The target was arsenate reductase (glutaredoxin).

Target sequence: MIQIYHNSRCGKSRECLAFLEDSGKEYEVVKYLENVPTFEELKSIIEKLGIKPIELVRQKEKVWIENFKNQTMSDDLIIQTMLNNPILIERPIVINGKKAVIARPLENAATII

Starting nanobody, numbered sequentially along the chain: QVQLQESGGGLVQAGGSLRLSCAASGSSISGYAVGWYRQAPGKQRELVAHSIPGQSPAYADSVKGRFTISRDNAKNTVYLQMNSLKPEDTAVYYCNAQDSADPYNPKFYWGQGTQVTVSS

Predicted starting complex, target first:
């Protein structure tokens, strides 16, 4: 089952959702601002993405700049920070089995569906 | 409106233990994320322990296995148990709580800090 971590206020996320709809493949929408993942779910996604947790953080967000920038944090603490501040999670994320991409650009999603 | 007050700091020999307390007043923090930060002079502030309701706590690598964050919701209090203390743990320790009910407008609350000094 393909999943998209989706934020309807994000243009790139809406474009990616439309791409999945047009593909004809089954998929599930995860509205992660309303249904925040567990620690283990987000950690698994980051592992599938092949990145460090800090690379998933939207570091230009006001909440990050004001409260978390210029502080030392371990990878686990960065993950917990995103769980408690899900607006910080970069989007859209497309997950298909053992693979995941950040669909920026959208073409990344095509490589794994 | 939440006020946080830390206590339990002091001077301790290396290898010793301290338990920090952070008492909250004004409102319950049972639904809030809570954390302990520390800052030594001339160093960047460090998040050392963090707890989100319903999830396992997370720790800085430098304190894993030695520090434990916990809560007593009935007393509206957060704790940091610090064992096997080292001179590099010397810092002012701050309690933080975050109300994230509105993901677009979180509220952050800080205590005044408590000094921990670990002598060699």
């Amino acid at each position: 089952m393909i999943q998209i971590y989706h934020n309807s206020r994000c243009g790139k996320s809406r474009e990616c959702l439309a791409f999945l709809e047009d593909s004809g493949k089954e998929y599930e929408v995860v509205k992660y601002l309303e249904n925040v993942p567990t620690f283990e779910e987000l950690k698994s996604i980051i592992e599938k993405l092949g990145i460090k947790p800090i690379e998933l953080v939207r570091q230009k967000e006001k909440v990050w700049i004001e409260n978390f920038k210029n502080q030392t944090m371990s990878d686990d603490l960065i993950i917990q920070t995103m769980l408690n501040n899900p607006i910080l999670i970069e989007r859209p994320i497309v997950i298909n089995g053992k693979k995941a991409v950040i669909a920026r650009p959208l073409e990344n999603a095509a490589t794994i569906i | 409106q939440v006020q946080l007050q830390e206590s339990g700091g002091g001077l301790v020999q290396a290898g010793g233990s301290l338990r920090l307390s952070c008492a909250a007043s004004g409102s319950s923090i049972s639904g809030y994320a809570v954390g302990w930060y520390r800052q030594a002079p001339g160093k960047q502030r460090e998040l050392v322990a963090h707890s989100i309701p319903g999830q396992s706590p997370a720790y800085a690598d430098s304190v894993k296995g030695r520090f434990t964050i916990s809560r007593d919701n009935a007393k509206n209090t957060v704790y940091l148990q610090m064992n096997s203390l080292k001179p590099e743990d010397t810092a002012v320790y701050y309690c933080n709580a975050q109300d994230s009910a509105d993901p677009y407008n979180p509220k952050f609350y800080w205590g005044q800090g408590t000094q921990v000094t670990v002598s060699s």

All structures and all gains or losses in binding were computed predictions, and none was checked by experiment.

The first mutant carried S100→R in the binder's CDR3, and its modelled interaction was far weaker than that of the starting design, which remained the reference. Serine had hydrogen-bonded to both the backbone and the side chain of target N84. Arginine kept a side-chain bond and lay against N84 but lost the backbone bond. Small contacts were gained elsewhere, so the contacts did not fully explain so large a drop.

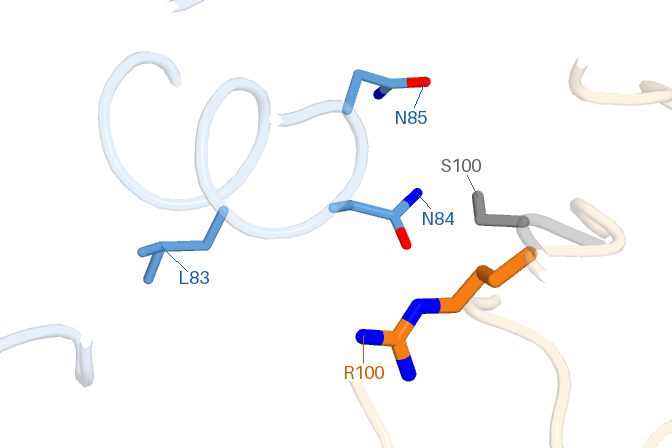
S100→R beside target L83, N84 and N85, with the old side chain gray, the new one orange and target residues blue. The close-ups each come from a single predicted structure, whose polar contacts are dashed; some don't hold up in repeat predictions, and the text doesn't count them.

Next, Y104→R and P106→I were made together in CDR3, and the modelled interaction got weaker. Binder Y104 had rested against target R9, L33 and I87. Arginine gave up that packing and put a positive charge near R9, while I106 settled against target N85. Lost packing and charge repulsion were plausible causes, although neither swap was tested alone.

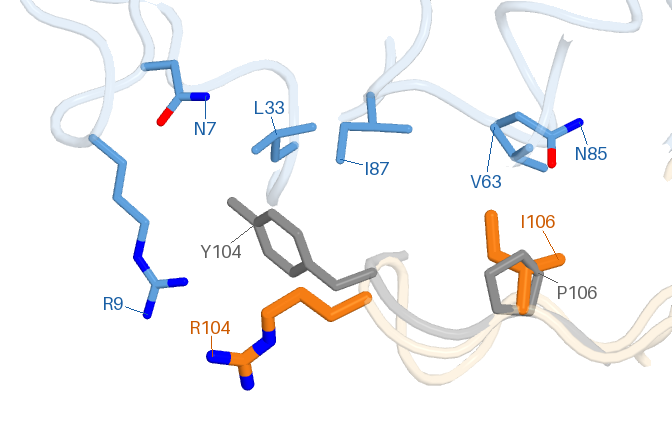
Y104→R and P106→I with target R9, L33, V63, N85 and I87.

Pairing I52→L with Q55→Y in CDR2 strengthened the modelled interaction, and this mutant became the reference. Leucine met the same target residues as isoleucine: Q80, L83 and N84. Glutamine at 55 had only grazed the target, whereas tyrosine lay against T38, F39 and L83 and hydrogen-bonded to the backbone of P37. The ring may have covered previously unused surface, but the gain belonged to the pair.

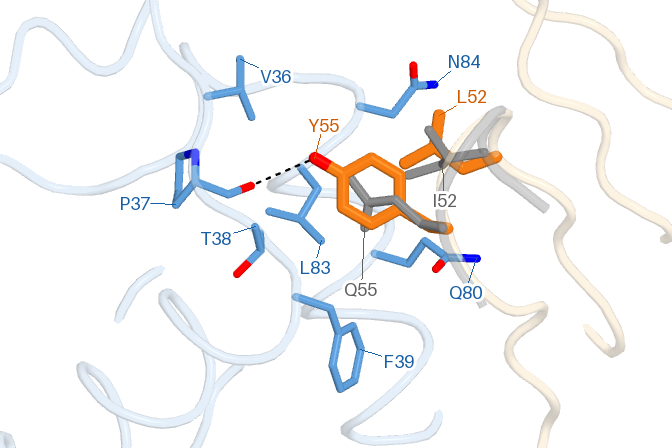
I52→L and Q55→Y with target P37, T38, F39, Q80, L83 and N84.

With A58→V in CDR2, the modelled interaction got stronger, and the swap was carried into the reference. Alanine had touched target D76, L77 and Q80; valine kept these neighbors and also reached F39, suggesting that its extra methyl groups filled spare room between helices. Nearby, binder D61 replaced Y59 in bonding to target S74, while binder Y55 lost contact with F39 and binder S100 lost its bond to the target N84 backbone.

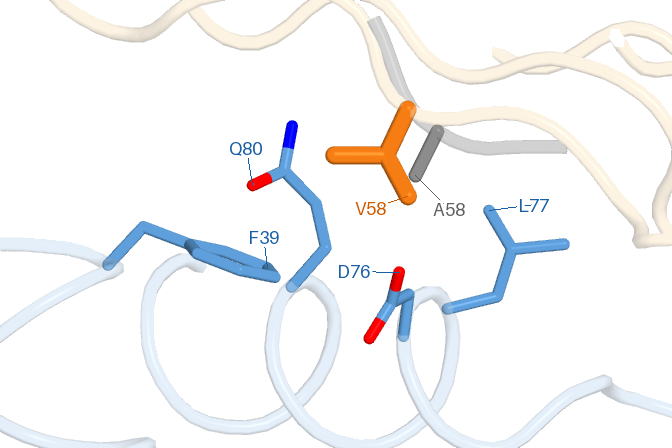
A58→V among target F39, D76, L77 and Q80.

The CDR3 swap P103→F left the modelled interaction about the same and was not kept. Proline had only skimmed target I87, while phenylalanine lay against target V36 and P86. The added nonpolar contact brought no clear benefit, for reasons the contacts did not reveal.

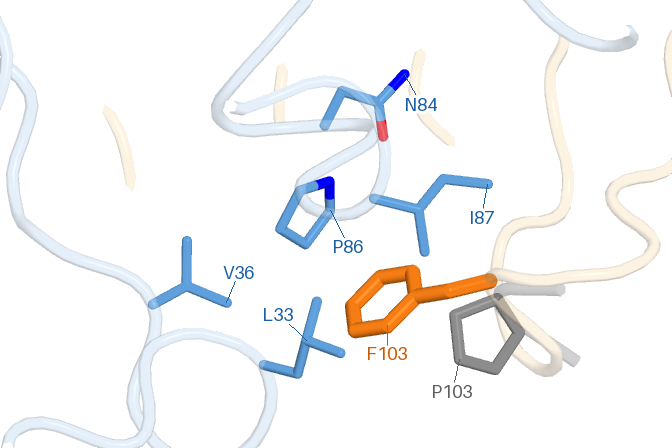
P103→F near target V36, P86 and I87.

L52→F in CDR2 made the modelled interaction weaker. The ring still touched target L83 and N84 but lost Q80, a turn earlier on the same helix. A flat, rigid side chain probably followed this surface less well than branched leucine.

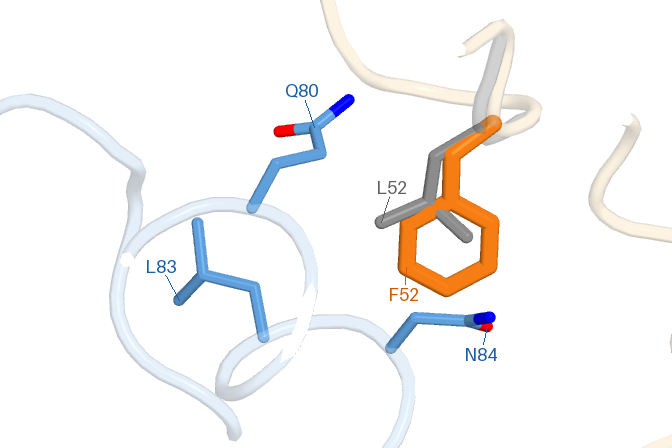
L52→F against target Q80, L83 and N84.

The mutant with S100→H also had a weaker modelled interaction. In the reference, this CDR3 serine made only marginal contact with target N84. Histidine both touched and hydrogen-bonded to N84, but the backbone of binder S56 lost its bond to target Q80. The local gain may have come at the cost of fit elsewhere along the helix.

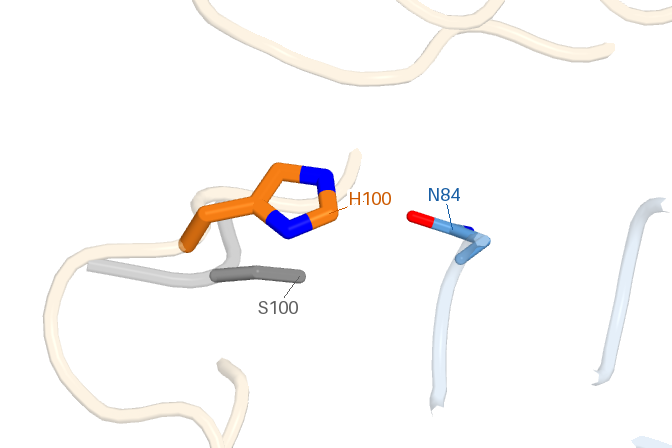
S100→H beside target N84.

After A33→I in CDR1, the modelled interaction was far weaker. Alanine had sat just within reach of target N84. The mutant could not be placed reliably on the target, so its contacts were unknown; one possibility was that a bulky, branched side chain had too little room there.

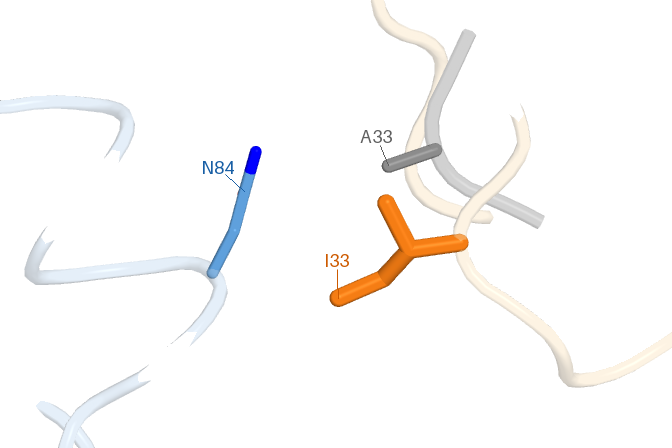
A33→I near target N84.

Combining H50→Y in CDR2 with P106→F in CDR3 greatly weakened the modelled interaction. Histidine had hydrogen-bonded to target Q80 and touched both Q80 and N84, while proline had rested against target V63. No dependable arrangement of the complex emerged. Either larger ring could have crowded the interface, and their effects could not be separated.

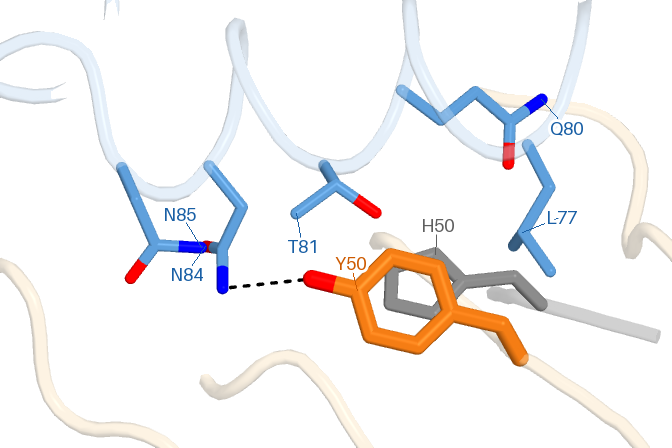
H50→Y with target L77, Q80, T81, N84 and N85.

The next mutant joined the reversal L52→I to Y59→W, both in CDR2, and the modelled interaction got weaker. Tryptophan, like tyrosine, hardly reached target L77. Isoleucine kept target Q80 and N84 but lost L83. Binder Y55 also lost its hold on target P37 and T38, and binder S56 its bond to Q80. The pair appeared to unsettle the loop, though neither swap could be singled out.

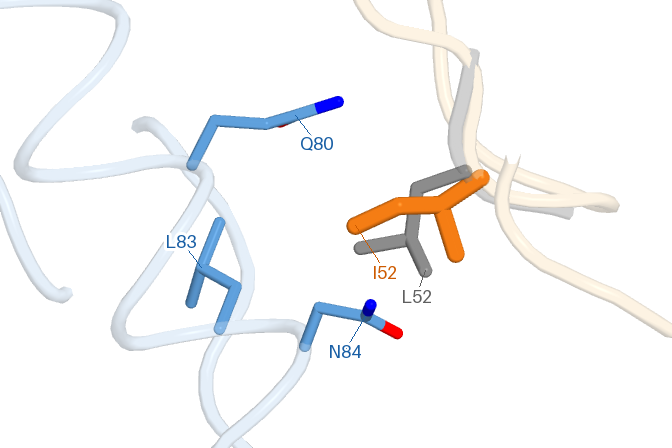
L52→I against target Q80, L83 and N84.

S100→E in CDR3 gave a weaker modelled interaction. Glutamate, like serine, made only glancing contact with target N84, so the contacts did not explain the loss. Bringing a charge to the interface without a partner may have carried a cost.

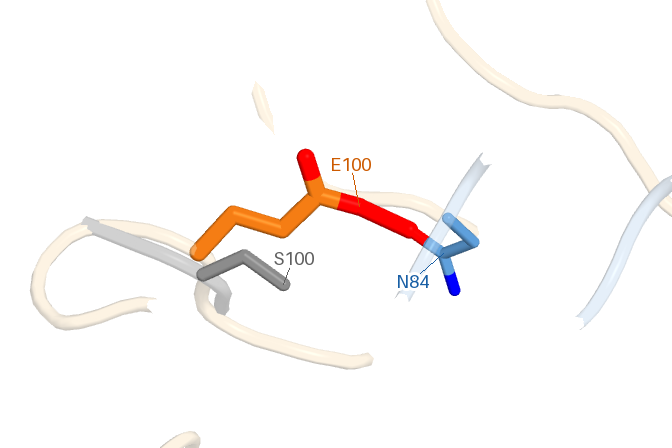
S100→E beside target N84.

With Y55→F in CDR2 and Y104→M in CDR3, the modelled interaction was essentially unchanged, and the reference stood. Lacking a hydroxyl, phenylalanine lost the bond to the target P37 backbone but still covered T38 and L83. Methionine gave up the tyrosine's packing with target R9 and I87, and binder F108 replaced P106 against target V63. Unless the changes offset one another, neither the hydroxyl at 55 nor the ring at 104 was essential.

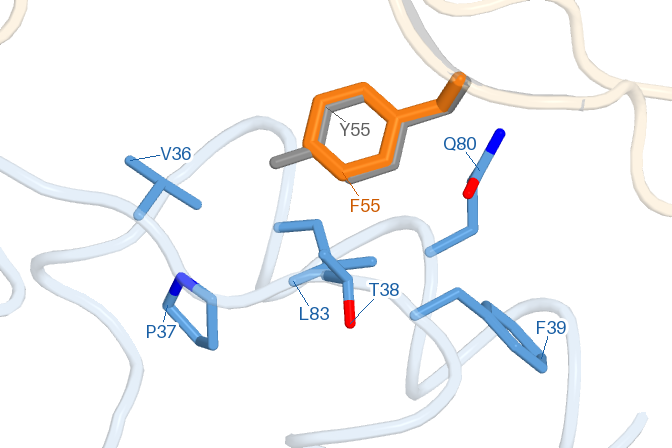
Y55→F with target P37, T38, F39 and L83.

The CDR3 pair S100→R and Y104→D made little difference to the modelled interaction and was not kept. Arginine hydrogen-bonded to target N84, which serine had scarcely reached. Aspartate lost the packing with target R9 and I87 and formed no salt bridge to R9, while binder F108 gained contact with target V63. Arginine at 100 had been very costly in the starting design, so its effect seemed to depend on the partner swap or the altered CDR2.

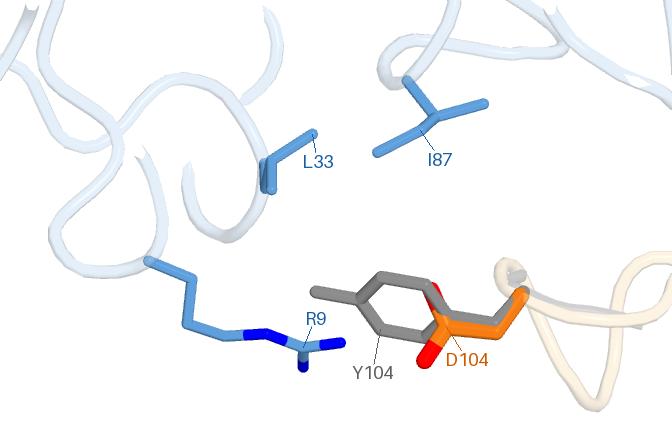
Y104→D near target R9, L33 and I87.

When V58→F in CDR2 was combined with F108→L in CDR3, the modelled interaction became far weaker. Valine had fitted among target F39, D76, L77 and Q80, and binder F108 had lain against target N67 and F68. The mutant yielded no trustworthy complex. A ring at 58 might have overfilled a space that accepted alanine and valine, but removing the ring at 108 might also have mattered.

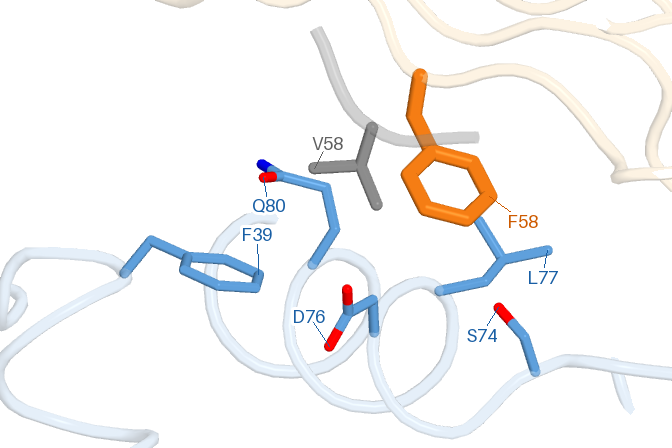
V58→F among target F39, D76, L77 and Q80.

The modelled interaction weakened with L52→Q in CDR2. Of leucine's target partners, glutamine retained N84 but lost Q80 and L83, and the backbone bond from binder S56 to Q80 disappeared. Together with the phenylalanine result, this suggested that the site favored a side chain both nonpolar and branched.

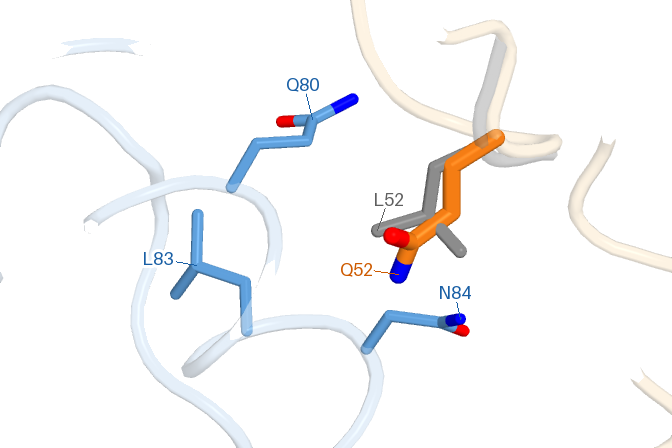
L52→Q against target Q80, L83 and N84.

Y59→F in CDR2 and S100→N in CDR3 together left the modelled interaction about level, so the reference was retained. Position 59 stayed at the fringe of target L77. Asparagine hydrogen-bonded to the backbone and side chain of target N84, where serine had made little contact. Such bonds replace bonds to water, which may be why the pair showed no net gain.

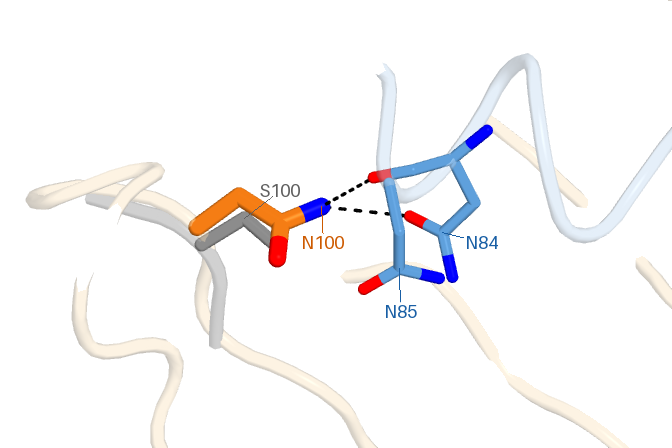
S100→N beside target N84 and N85.

Q98→Y in CDR3 made the modelled interaction far weaker. Glutamine had hydrogen-bonded to target N84 and N85, at the end of a helix, and the tyrosine mutant could not be positioned with confidence. An amide can both donate and accept hydrogen bonds, and a bulky ring probably could not reproduce that geometry.

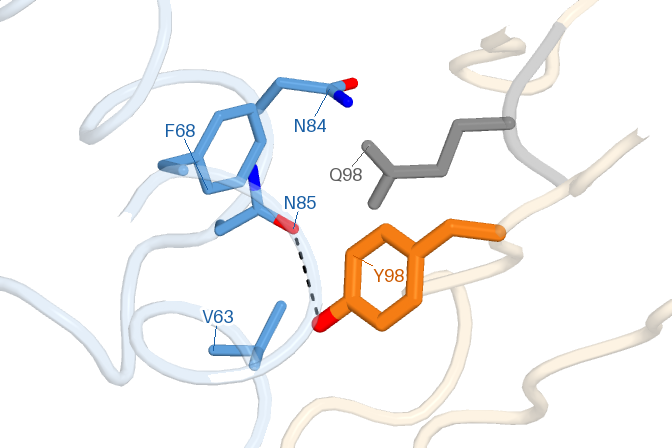
Q98→Y with target V63, F68, N84 and N85.

The best design overall carried I52→L, Q55→Y and A58→V. Its modelled interaction was far stronger than that of the starting nanobody, and its interface was predicted with confidence.

Final sequence: QVQLQESGGGLVQAGGSLRLSCAASGSSISGYAVGWYRQAPGKQRELVAHSLPGYSPVYADSVKGRFTISRDNAKNTVYLQMNSLKPEDTAVYYCNAQDSADPYNPKFYWGQGTQVTVSS

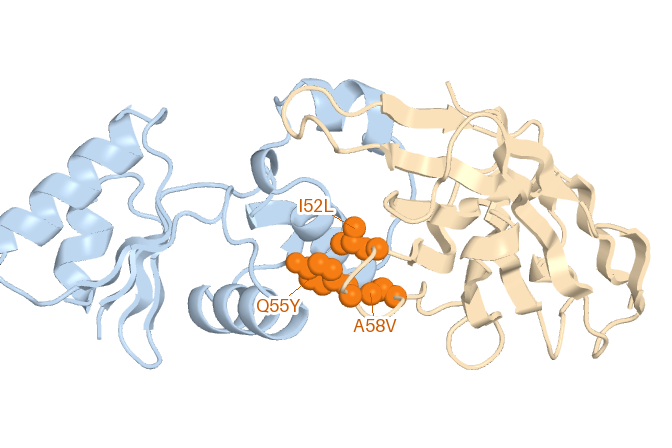
The whole final complex, with the target pale blue, the binder pale orange and the side chains from I52→L, Q55→Y and A58→V as orange spheres.

The predictions favored a binder whose CDR2 fitted closely over the target helix from D76 to N84 and the neighboring P37 to F39 patch. In the binder, that meant branched, nonpolar leucine at 52, an aromatic ring at 55 and compact valine at 58. Polar contacts surrounded this packing, with binder H50 bonded to target Q80 and the amide of binder Q98 to target N84 and N85. Binder framework residues Q44 to L47 ran along target N70 to M73, and binder K64 formed a salt bridge with target D76, although these positions were never varied.

The predictions disfavored isoleucine at binder position 33, tyrosine at 98, and phenylalanine or glutamine at 52. Larger rings at 50, 58 and 106, leucine at 108 and a positive charge at 104 near target R9 were also suspect, but were tried only in pairs. No mutant that altered CDR3 improved on its reference, even with new hydrogen bonds or packing, so the predictions favored leaving that loop as it was, with a small polar residue at 100.